Interviewer: The target is shikimate kinase from an Actinomycetes bacterium, possibly one domain of it, an enzyme on the route to the aromatic amino acids.
Target sequence: MSASSSLVLVGLMGAGKSSVAAELANKASLRHLDTDRMIEASTGASVADLFAAEGEEAFRSLEFVALKEALASKERVVISTGGGIVTHDDARLLLEEHAPVVFLDVSVPVALERIGENAHERPLLGEDPFFSLTVLDRHRRLFYERVADLTMNVDEKSVEEIADQILERVGSSS
The binder is a 65-residue minibinder.
Starting binder sequence: MIKFSDFSPRAQKLIESIMRQMGLSKKEVLDLAYDYIESNGSDDDKSDDELIIKALKAIQKVAAQ

Backbone model:
Amino acid sequence: MSASSSLVLVGLMGAGKSSVAAELANKASLRHLDTDRMIEASTGASVADLFAAEGEEAFRSLEFVALKEALASKERVVISTGGGIVTHDDARLLLEEHAPVVFLDVSVPVALERIGENAHERPLLGEDPFFSLTVLDRHRRLFYERVADLTMNVDEKSVEEIADQILERVGSSS
Amino acid sequence: MIKFSDFSPRAQKLIESIMRQMGLSKKEVLDLAYDYIESNGSDDDKSDDELIIKALKAIQKVAAQ
């Protein structure tokens, strides 16, 4: 494996994956690829509409394809992923083989607060968002931990602080 | 403390299905179900079995996302 592999960010909805990926890309002079945006560009439909129309299994397959395409980039990139990518068996195996994968570890209360501050983004959390995030956290945590080379707690850190710490740790952990 | 054998066969099947789907222990599944019941309140005159089944179905719906 080369010393400079693309960075992949995983984590729960509300962890700040896209914002942190954008900051990392800016600081490292790399492109930022977001798998949701890649899916939307390739299909012409929003990820919310695709999930509603096609169902979870079909949507997770689209996420897996987007992840493979992003990792196949000839340039080193920063990749932000959807929170559910790790539930897809083949995507999880691909992430386990890749380095570095960074798990942005957010607590449920903080994740909920951050989702509420993005009013233009509708959570797919139903009538009880705290319960839903708790279930998703319990279901996915071991998957995030399994694929991650670095876990970064984000609860009390700015996007810039998180990006700086990732860049420091990725270089020192190699 | 409620033993697993005290749940109806329908509830037992749901618990086992969630355990496989999410990779959780029986205790973890029940903890989530009781959290749902506590948070959503039960002002209805429903049996314990009906409340548990409703909570287990809520867990399945979220986990499918």
How does it sit?

Designer: First, a caution: every pose and every binding outcome here is a computer prediction, not a laboratory measurement. In the model, the binder's three helices cover a mostly helical patch of the target. From binder helix 1, M22 rests against the target's H139, and L24, in the loop that follows, lies on the target's R138. From helix 2, L32 covers the target's T134, V135 and R138, Y36 meets its F131, and N40 hydrogen-bonds to its D128. Helix 3 brings A58 to the target's F131, I59 to F131 and V135, and V62 to S132, V135 and L136. At the binder's tail, the backbone of Q65 hydrogen-bonds to the target's R60 and R140. Each round tests replacements on the incumbent, the best design so far.

Interviewer: The first round is Q65L, at that tail position. What does leucine do there?

Designer: Predicted affinity is essentially unchanged, so the starting design remains the incumbent. L65 keeps the backbone hydrogen bonds to the target's R60 and R140, and its side chain now also rests on the target's L124. That is a sensible nonpolar pairing, but the contacts don't say why it brings no gain.

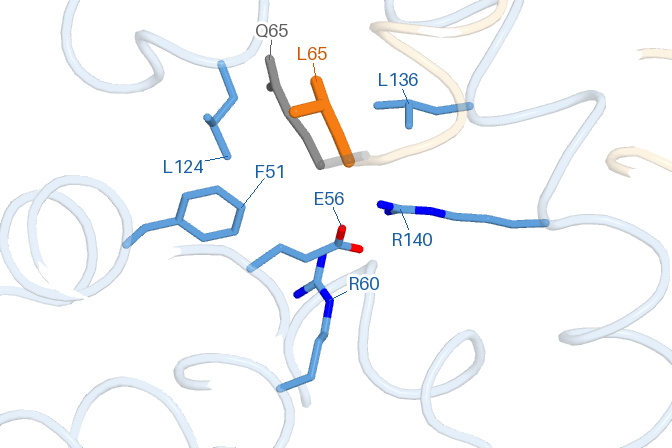
Q65L, with the old side chain in gray, the new one in orange and the target's residues, among them L124 and R140, in blue. These views use one predicted model apiece and draw its polar contacts as dashes; the text counts only contacts that most of the models share.

Interviewer: Next is E38D, on helix 2. Does E38 touch the target at all?

Designer: Not steadily, and neither does D38. The score calls it level with the incumbent, which stays. Both side chains are acidic, and with no contact before or after, a flat result is probably what to expect.

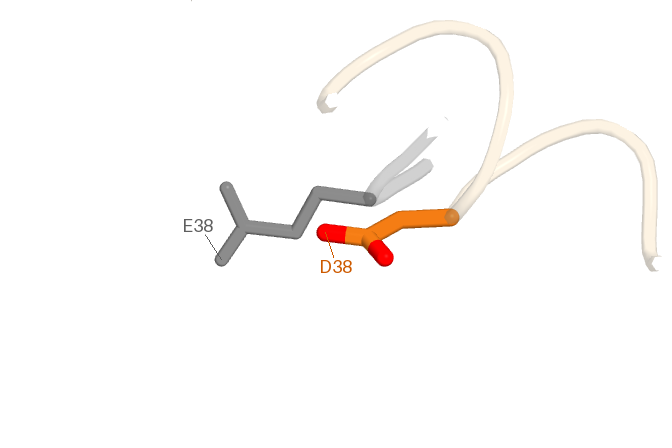
E38D on binder helix 2, where no target residue is close enough to be drawn.

Interviewer: Then M22L, at the end of helix 1, where M22 lies against the target's H139.

Designer: This one is less likely to bind, by the model, and the incumbent stays. The model doesn't settle on a trustworthy placement for L22, so there are no new contacts to read. Both side chains are nonpolar and similar in size, and nothing in the contacts explains the drop.

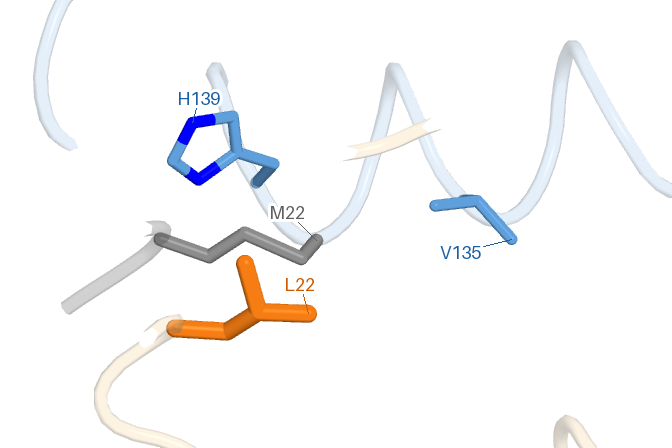
M22L beside the target's V135 and H139.

Interviewer: Y36M comes next. Y36 is the helix 2 residue that meets the target's F131.

Designer: The variant comes out behind in the prediction, so Y36 is kept. Again there is no reliable pose for the new side chain. The likely reason is the lost aromatic ring, since methionine can't offer F131 a ring-to-ring contact.

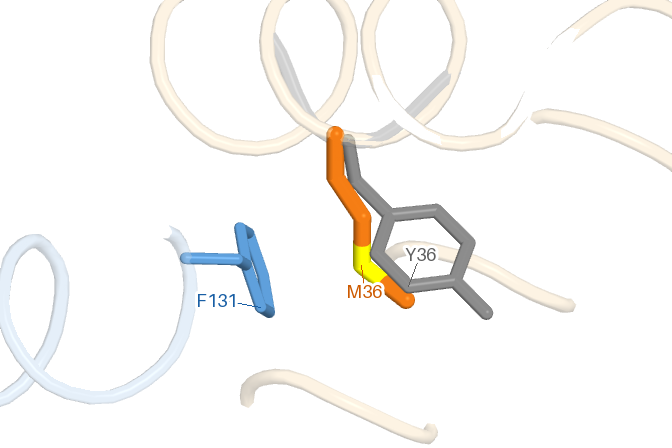
Y36M laid onto the earlier design's pose, near the target's F131.

Interviewer: Now three replacements at once on helix 2: D31E/S39R/N40H. What do the old residues do?

Designer: D31 only grazes the target's R138 and S39 only grazes its D128, while N40 hydrogen-bonds to D128. With the trio in place, predicted affinity is higher, and this version becomes the incumbent. R39 forms a salt bridge with D128 and lies on the target's F130. H40 keeps the hydrogen bond to D128 and now rests against it too, while E31 still just grazes R138. A positive charge facing the acidic D128 probably helps, but the three arrive together, so none can take the credit alone.

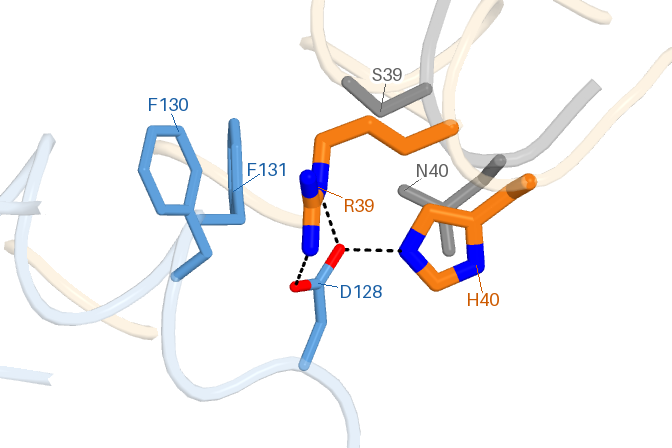
S39R and N40H near the target's D128, F130 and F131.

Interviewer: Helix 3 next, with I59Y. I59 sits against the target's F131 and V135.

Designer: It is far inferior by the score, and I59 stays. The model gives no dependable placement for Y59. My inference is size: tyrosine is much bulkier than isoleucine and may not fit the space.

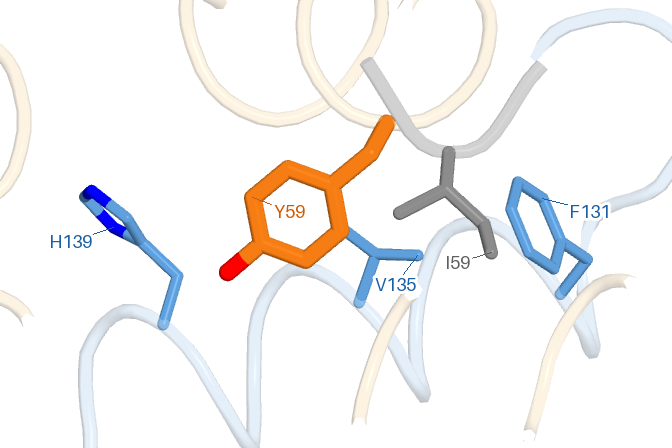
I59Y near the target's F131, V135 and H139.

Interviewer: Q65L returns, this time on the new incumbent. Is Q65 placed as before?

Designer: No, here Q65 merely brushes the target's E56 and L124. On this background the leucine version is more likely to bind, by the model, and it becomes the incumbent. The backbone of L65 hydrogen-bonds to the target's R60 and R140. Those bonds come from the main chain, and glutamine makes them too in the starting design, so the contacts don't show why leucine helps now and not earlier.

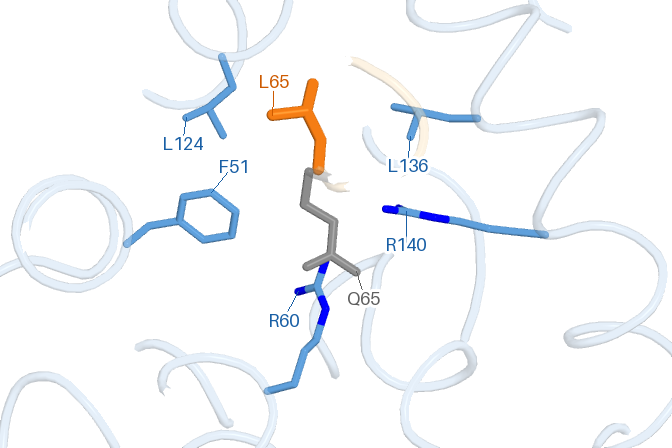
Q65L, with the old binder laid onto the new pose, near the target's R60, L124, L136 and R140.

Interviewer: The next round pairs R39K with I59L. R39 has its salt bridge to the target's D128 and its contact with F130, and I59 covers F131 and V135.

Designer: The pair falls far behind in the prediction, and the incumbent holds. Neither new side chain gets a pose worth trusting. Lysine keeps the positive charge and leucine stays nonpolar, so simple chemistry doesn't account for so large a drop, and the round can't say which replacement is responsible.

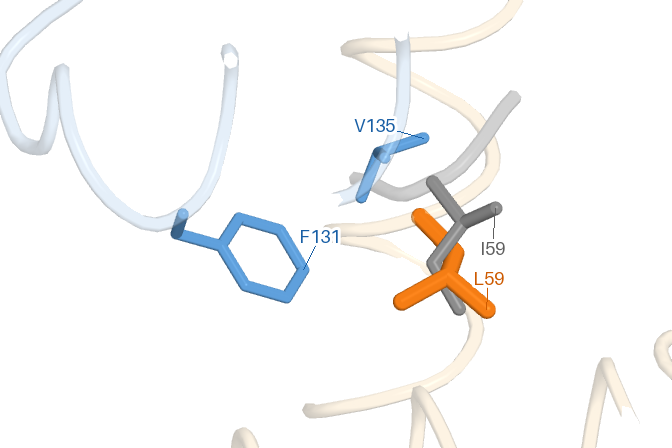
I59L near the target's F131 and V135.

Interviewer: Three larger side chains now: L24F/A63F/A64I. What do the originals touch?

Designer: L24 rests on the target's R138. A63 slightly touches its V135 and H139, and A64 its F51, E56 and R60. Predicted affinity is lower with all three, so they are dropped. F24 does reach V135, R138 and H139, but F63 and I64 make only glancing contacts, F63 with F51, E56 and L124, and I64 with F51 and L136. Meanwhile M22 loses its hold on H139, and L65 loses its backbone hydrogen bond to R60. The added bulk may be displacing contacts that already work.

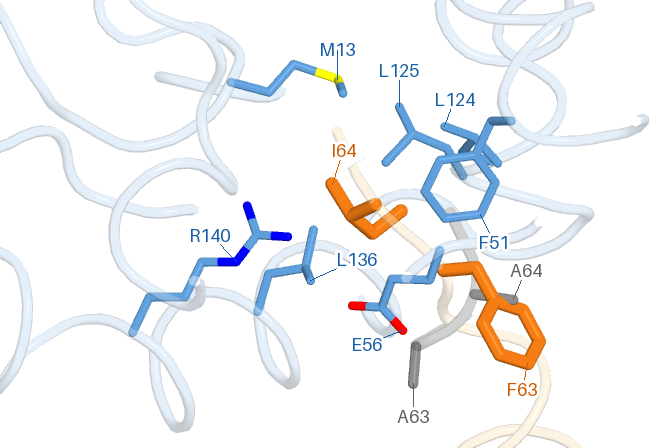
A63F and A64I, with the old binder laid onto the new pose, near the target's F51, L124, L136 and R140.

Interviewer: Another trio: L24I/Y36L/A63M. L24 still lies on R138, Y36 on F131, and A63 just touches V135 and H139.

Designer: By the score this trio is inferior, and the incumbent stays. I24 has no lasting contact with the target. L36 still covers F131, M63 now lies on H139, and M22 picks up R138. One plausible cost is the missing contact at position 24, though the round doesn't separate the three.

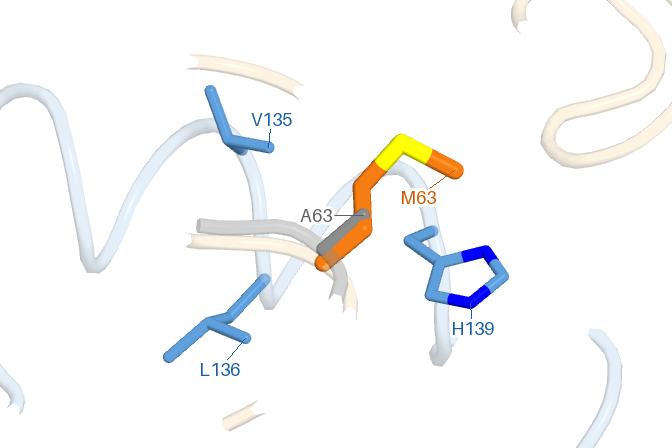
A63M near the target's V135, L136 and H139.

Interviewer: M22Y/V62A is next. In the incumbent, M22 touches the target's V135 and H139, and V62 covers S132, V135 and L136.

Designer: The double replacement comes out ahead in the prediction and is the new incumbent. Y22 rests against H139 and also hydrogen-bonds to it through its backbone. A62 keeps S132 and V135 but gives up L136. Elsewhere, L32 gains F131, the backbone of A64 hydrogen-bonds to R60, and L65 reaches L125. An aromatic ring beside the histidine is a reasonable guess at the cause, but the two changes can't be told apart.

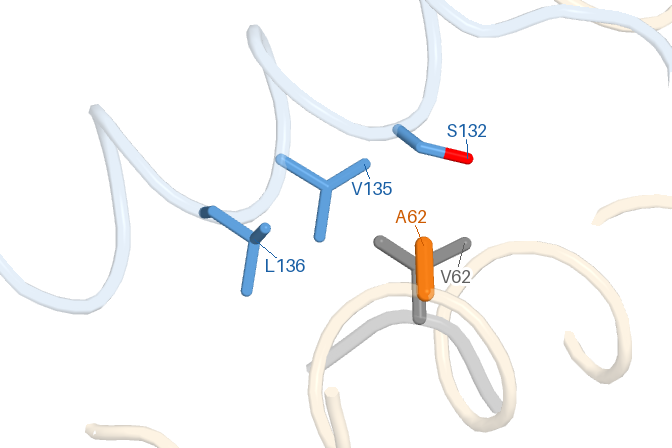
V62A near the target's S132, V135 and L136.

Interviewer: Back to helix 2 with L32T/D35S. L32 covers the target's F131, V135 and R138, and D35 barely reaches F131.

Designer: That variant is less likely to bind, by the model, so both originals remain. T32 keeps F131 and hydrogen-bonds to R138, but no longer covers V135. S35 has no lasting contact. Two contacts do appear, from the backbone of E28 to R138 and from A58 to F131, without rescuing the prediction. Threonine is smaller and more polar than leucine, so lost nonpolar cover is the likely reason.

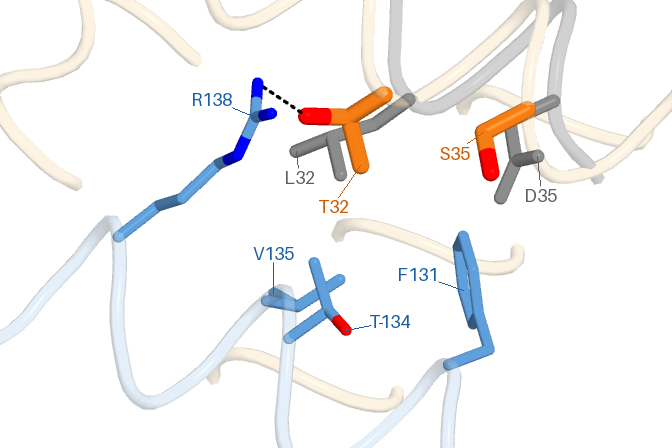
L32T and D35S near the target's F131, T134, V135 and R138.

Interviewer: D35 again, now alone, as D35L. It is an acidic residue that only skims F131.

Designer: Predicted affinity rises, and D35L joins the incumbent. L35 lies against the target's F131 and T134, while L32 gains T134 and lets go of F131. A nonpolar side chain probably suits F131 better than a charged one, and here the gain belongs to a single replacement.

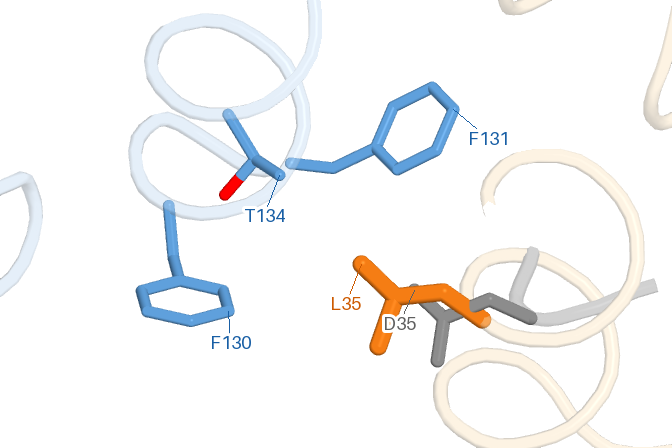
D35L near the target's F130, F131 and T134.

Interviewer: Now Y36F/A62E/L65N. Y36 sits on F131 and A62 on S132 and V135. L65 covers L124, L125 and L136, with its backbone bonded to R60 and R140.

Designer: The prediction puts this trio far behind, and the incumbent stands. F36 keeps F131. E62 gains F131 and a hydrogen bond to S132 while holding S132 and V135, and L35 gains F130. N65 keeps its backbone hydrogen bonds but loses all three of the target's nonpolar residues. Polar asparagine is a poor match for that group, which may be part of the cause, but the trio can't be untangled.

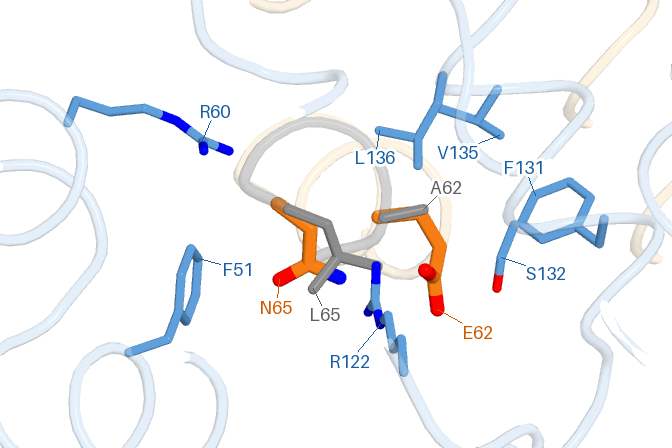
A62E and L65N near the target's R60, S132, V135 and L136.

Interviewer: R39H/H40R/A62M follows. R39 pairs with D128 and covers F130, H40 bonds to D128 and rests on it, and A62 sits on S132 and V135.

Designer: It is much less likely to bind, by the model, and nothing is carried forward. None of the three gets a credible pose. Methionine is far larger than alanine, so crowding at position 62 is possible, but the contacts can't confirm it.

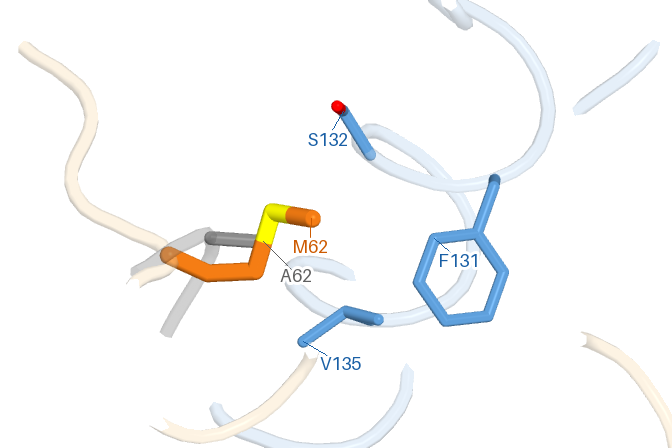
A62M near the target's F131, S132 and V135.

Interviewer: E31D/L35Q/R39H, also on helix 2. What does the incumbent have at these positions?

Designer: E31 now forms a salt bridge with the target's R138, L35 covers F131 and T134, and R39 pairs with D128 and lies on F130. Predicted affinity drops sharply with the trio, so it is rejected. D31 only grazes R138, Q35 only grazes F130, F131 and T134, and H39 keeps F130 without the salt bridge. Losing both charge pairings is a likely cause, though the weakened nonpolar contact at 35 may count as well.

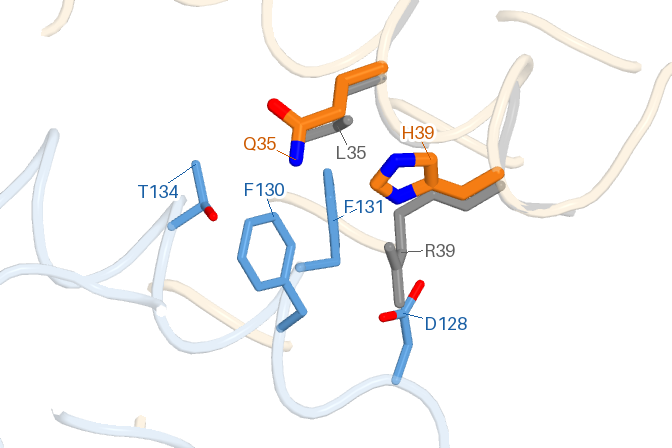
L35Q and R39H near the target's D128, F130, F131 and T134.

Interviewer: And A11G/I59V? A11 has no steady contact, and I59 now lies on F131.

Designer: The score can't separate this pair from the incumbent, which stays. V59 still covers F131, and G11 touches nothing lasting. Valine is nearly the same shape as isoleucine, which fits a flat result.

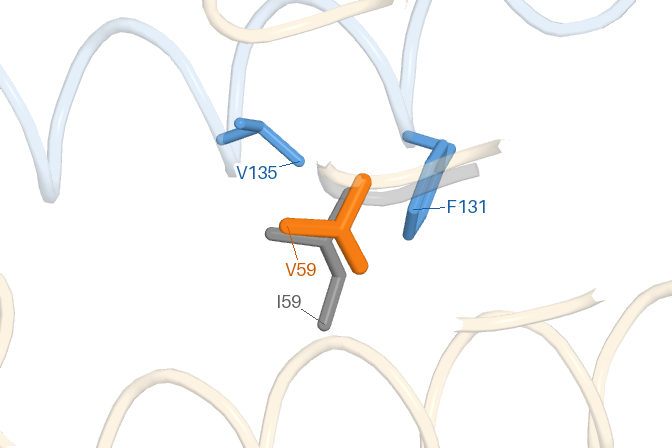
I59V near the target's F131 and V135.

Interviewer: So which design stands at the end?

Designer: The one completed by D35L. It differs from the start by M22Y, D31E, D35L, S39R, N40H, V62A and Q65L, and its predicted affinity is far higher.
Final binder sequence: MIKFSDFSPRAQKLIESIMRQYGLSKKEVLELAYLYIERHGSDDDKSDDELIIKALKAIQKAAAL

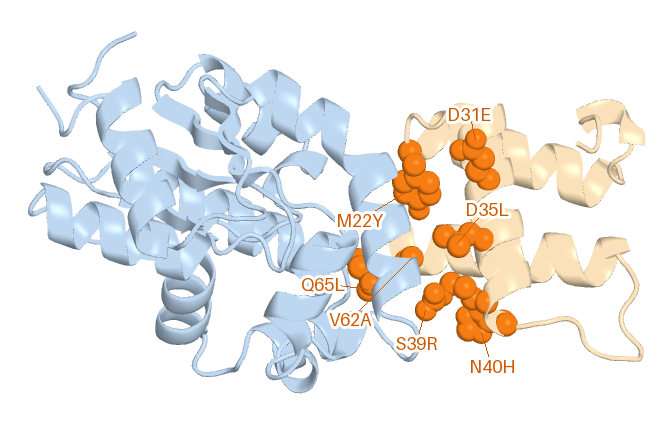
The whole final complex, with the target in pale blue, the binder in pale orange and the side chains that differ from the start as orange spheres.

Interviewer: What does this target want from a binder?

Designer: The predictions favor a nonpolar center with charges matched around it. The center is the target's F131, with T134 and V135 beside it. There, leucine at binder position 35 has the clearest support, since it beats aspartate on its own. Position 59 accepts isoleucine or valine, while tyrosine alone does great harm; leucine there fails only alongside R39K. Tyrosine suits position 36: methionine alone is worse, and leucine and phenylalanine appear only in losing groups. Leucine at 32 and 24 and alanine at 62 also look worth keeping, on evidence from combined changes.

Around that center, the target's D128 favors arginine at 39 with histidine at 40, and its R138 favors glutamate at 31, though these three arrive together. Position 22 does well with tyrosine against H139, but that gain is shared with V62A. At the tail, leucine at 65 suits L124, L125 and L136, and its benefit depends on the rest of the design.

What to avoid, by the same predictions, is excess bulk at 59, and probably polar side chains at 35 and 65 or loss of the charge pairings at 31 and 39. Changes away from the target, such as E38D, bring nothing measurable in the model.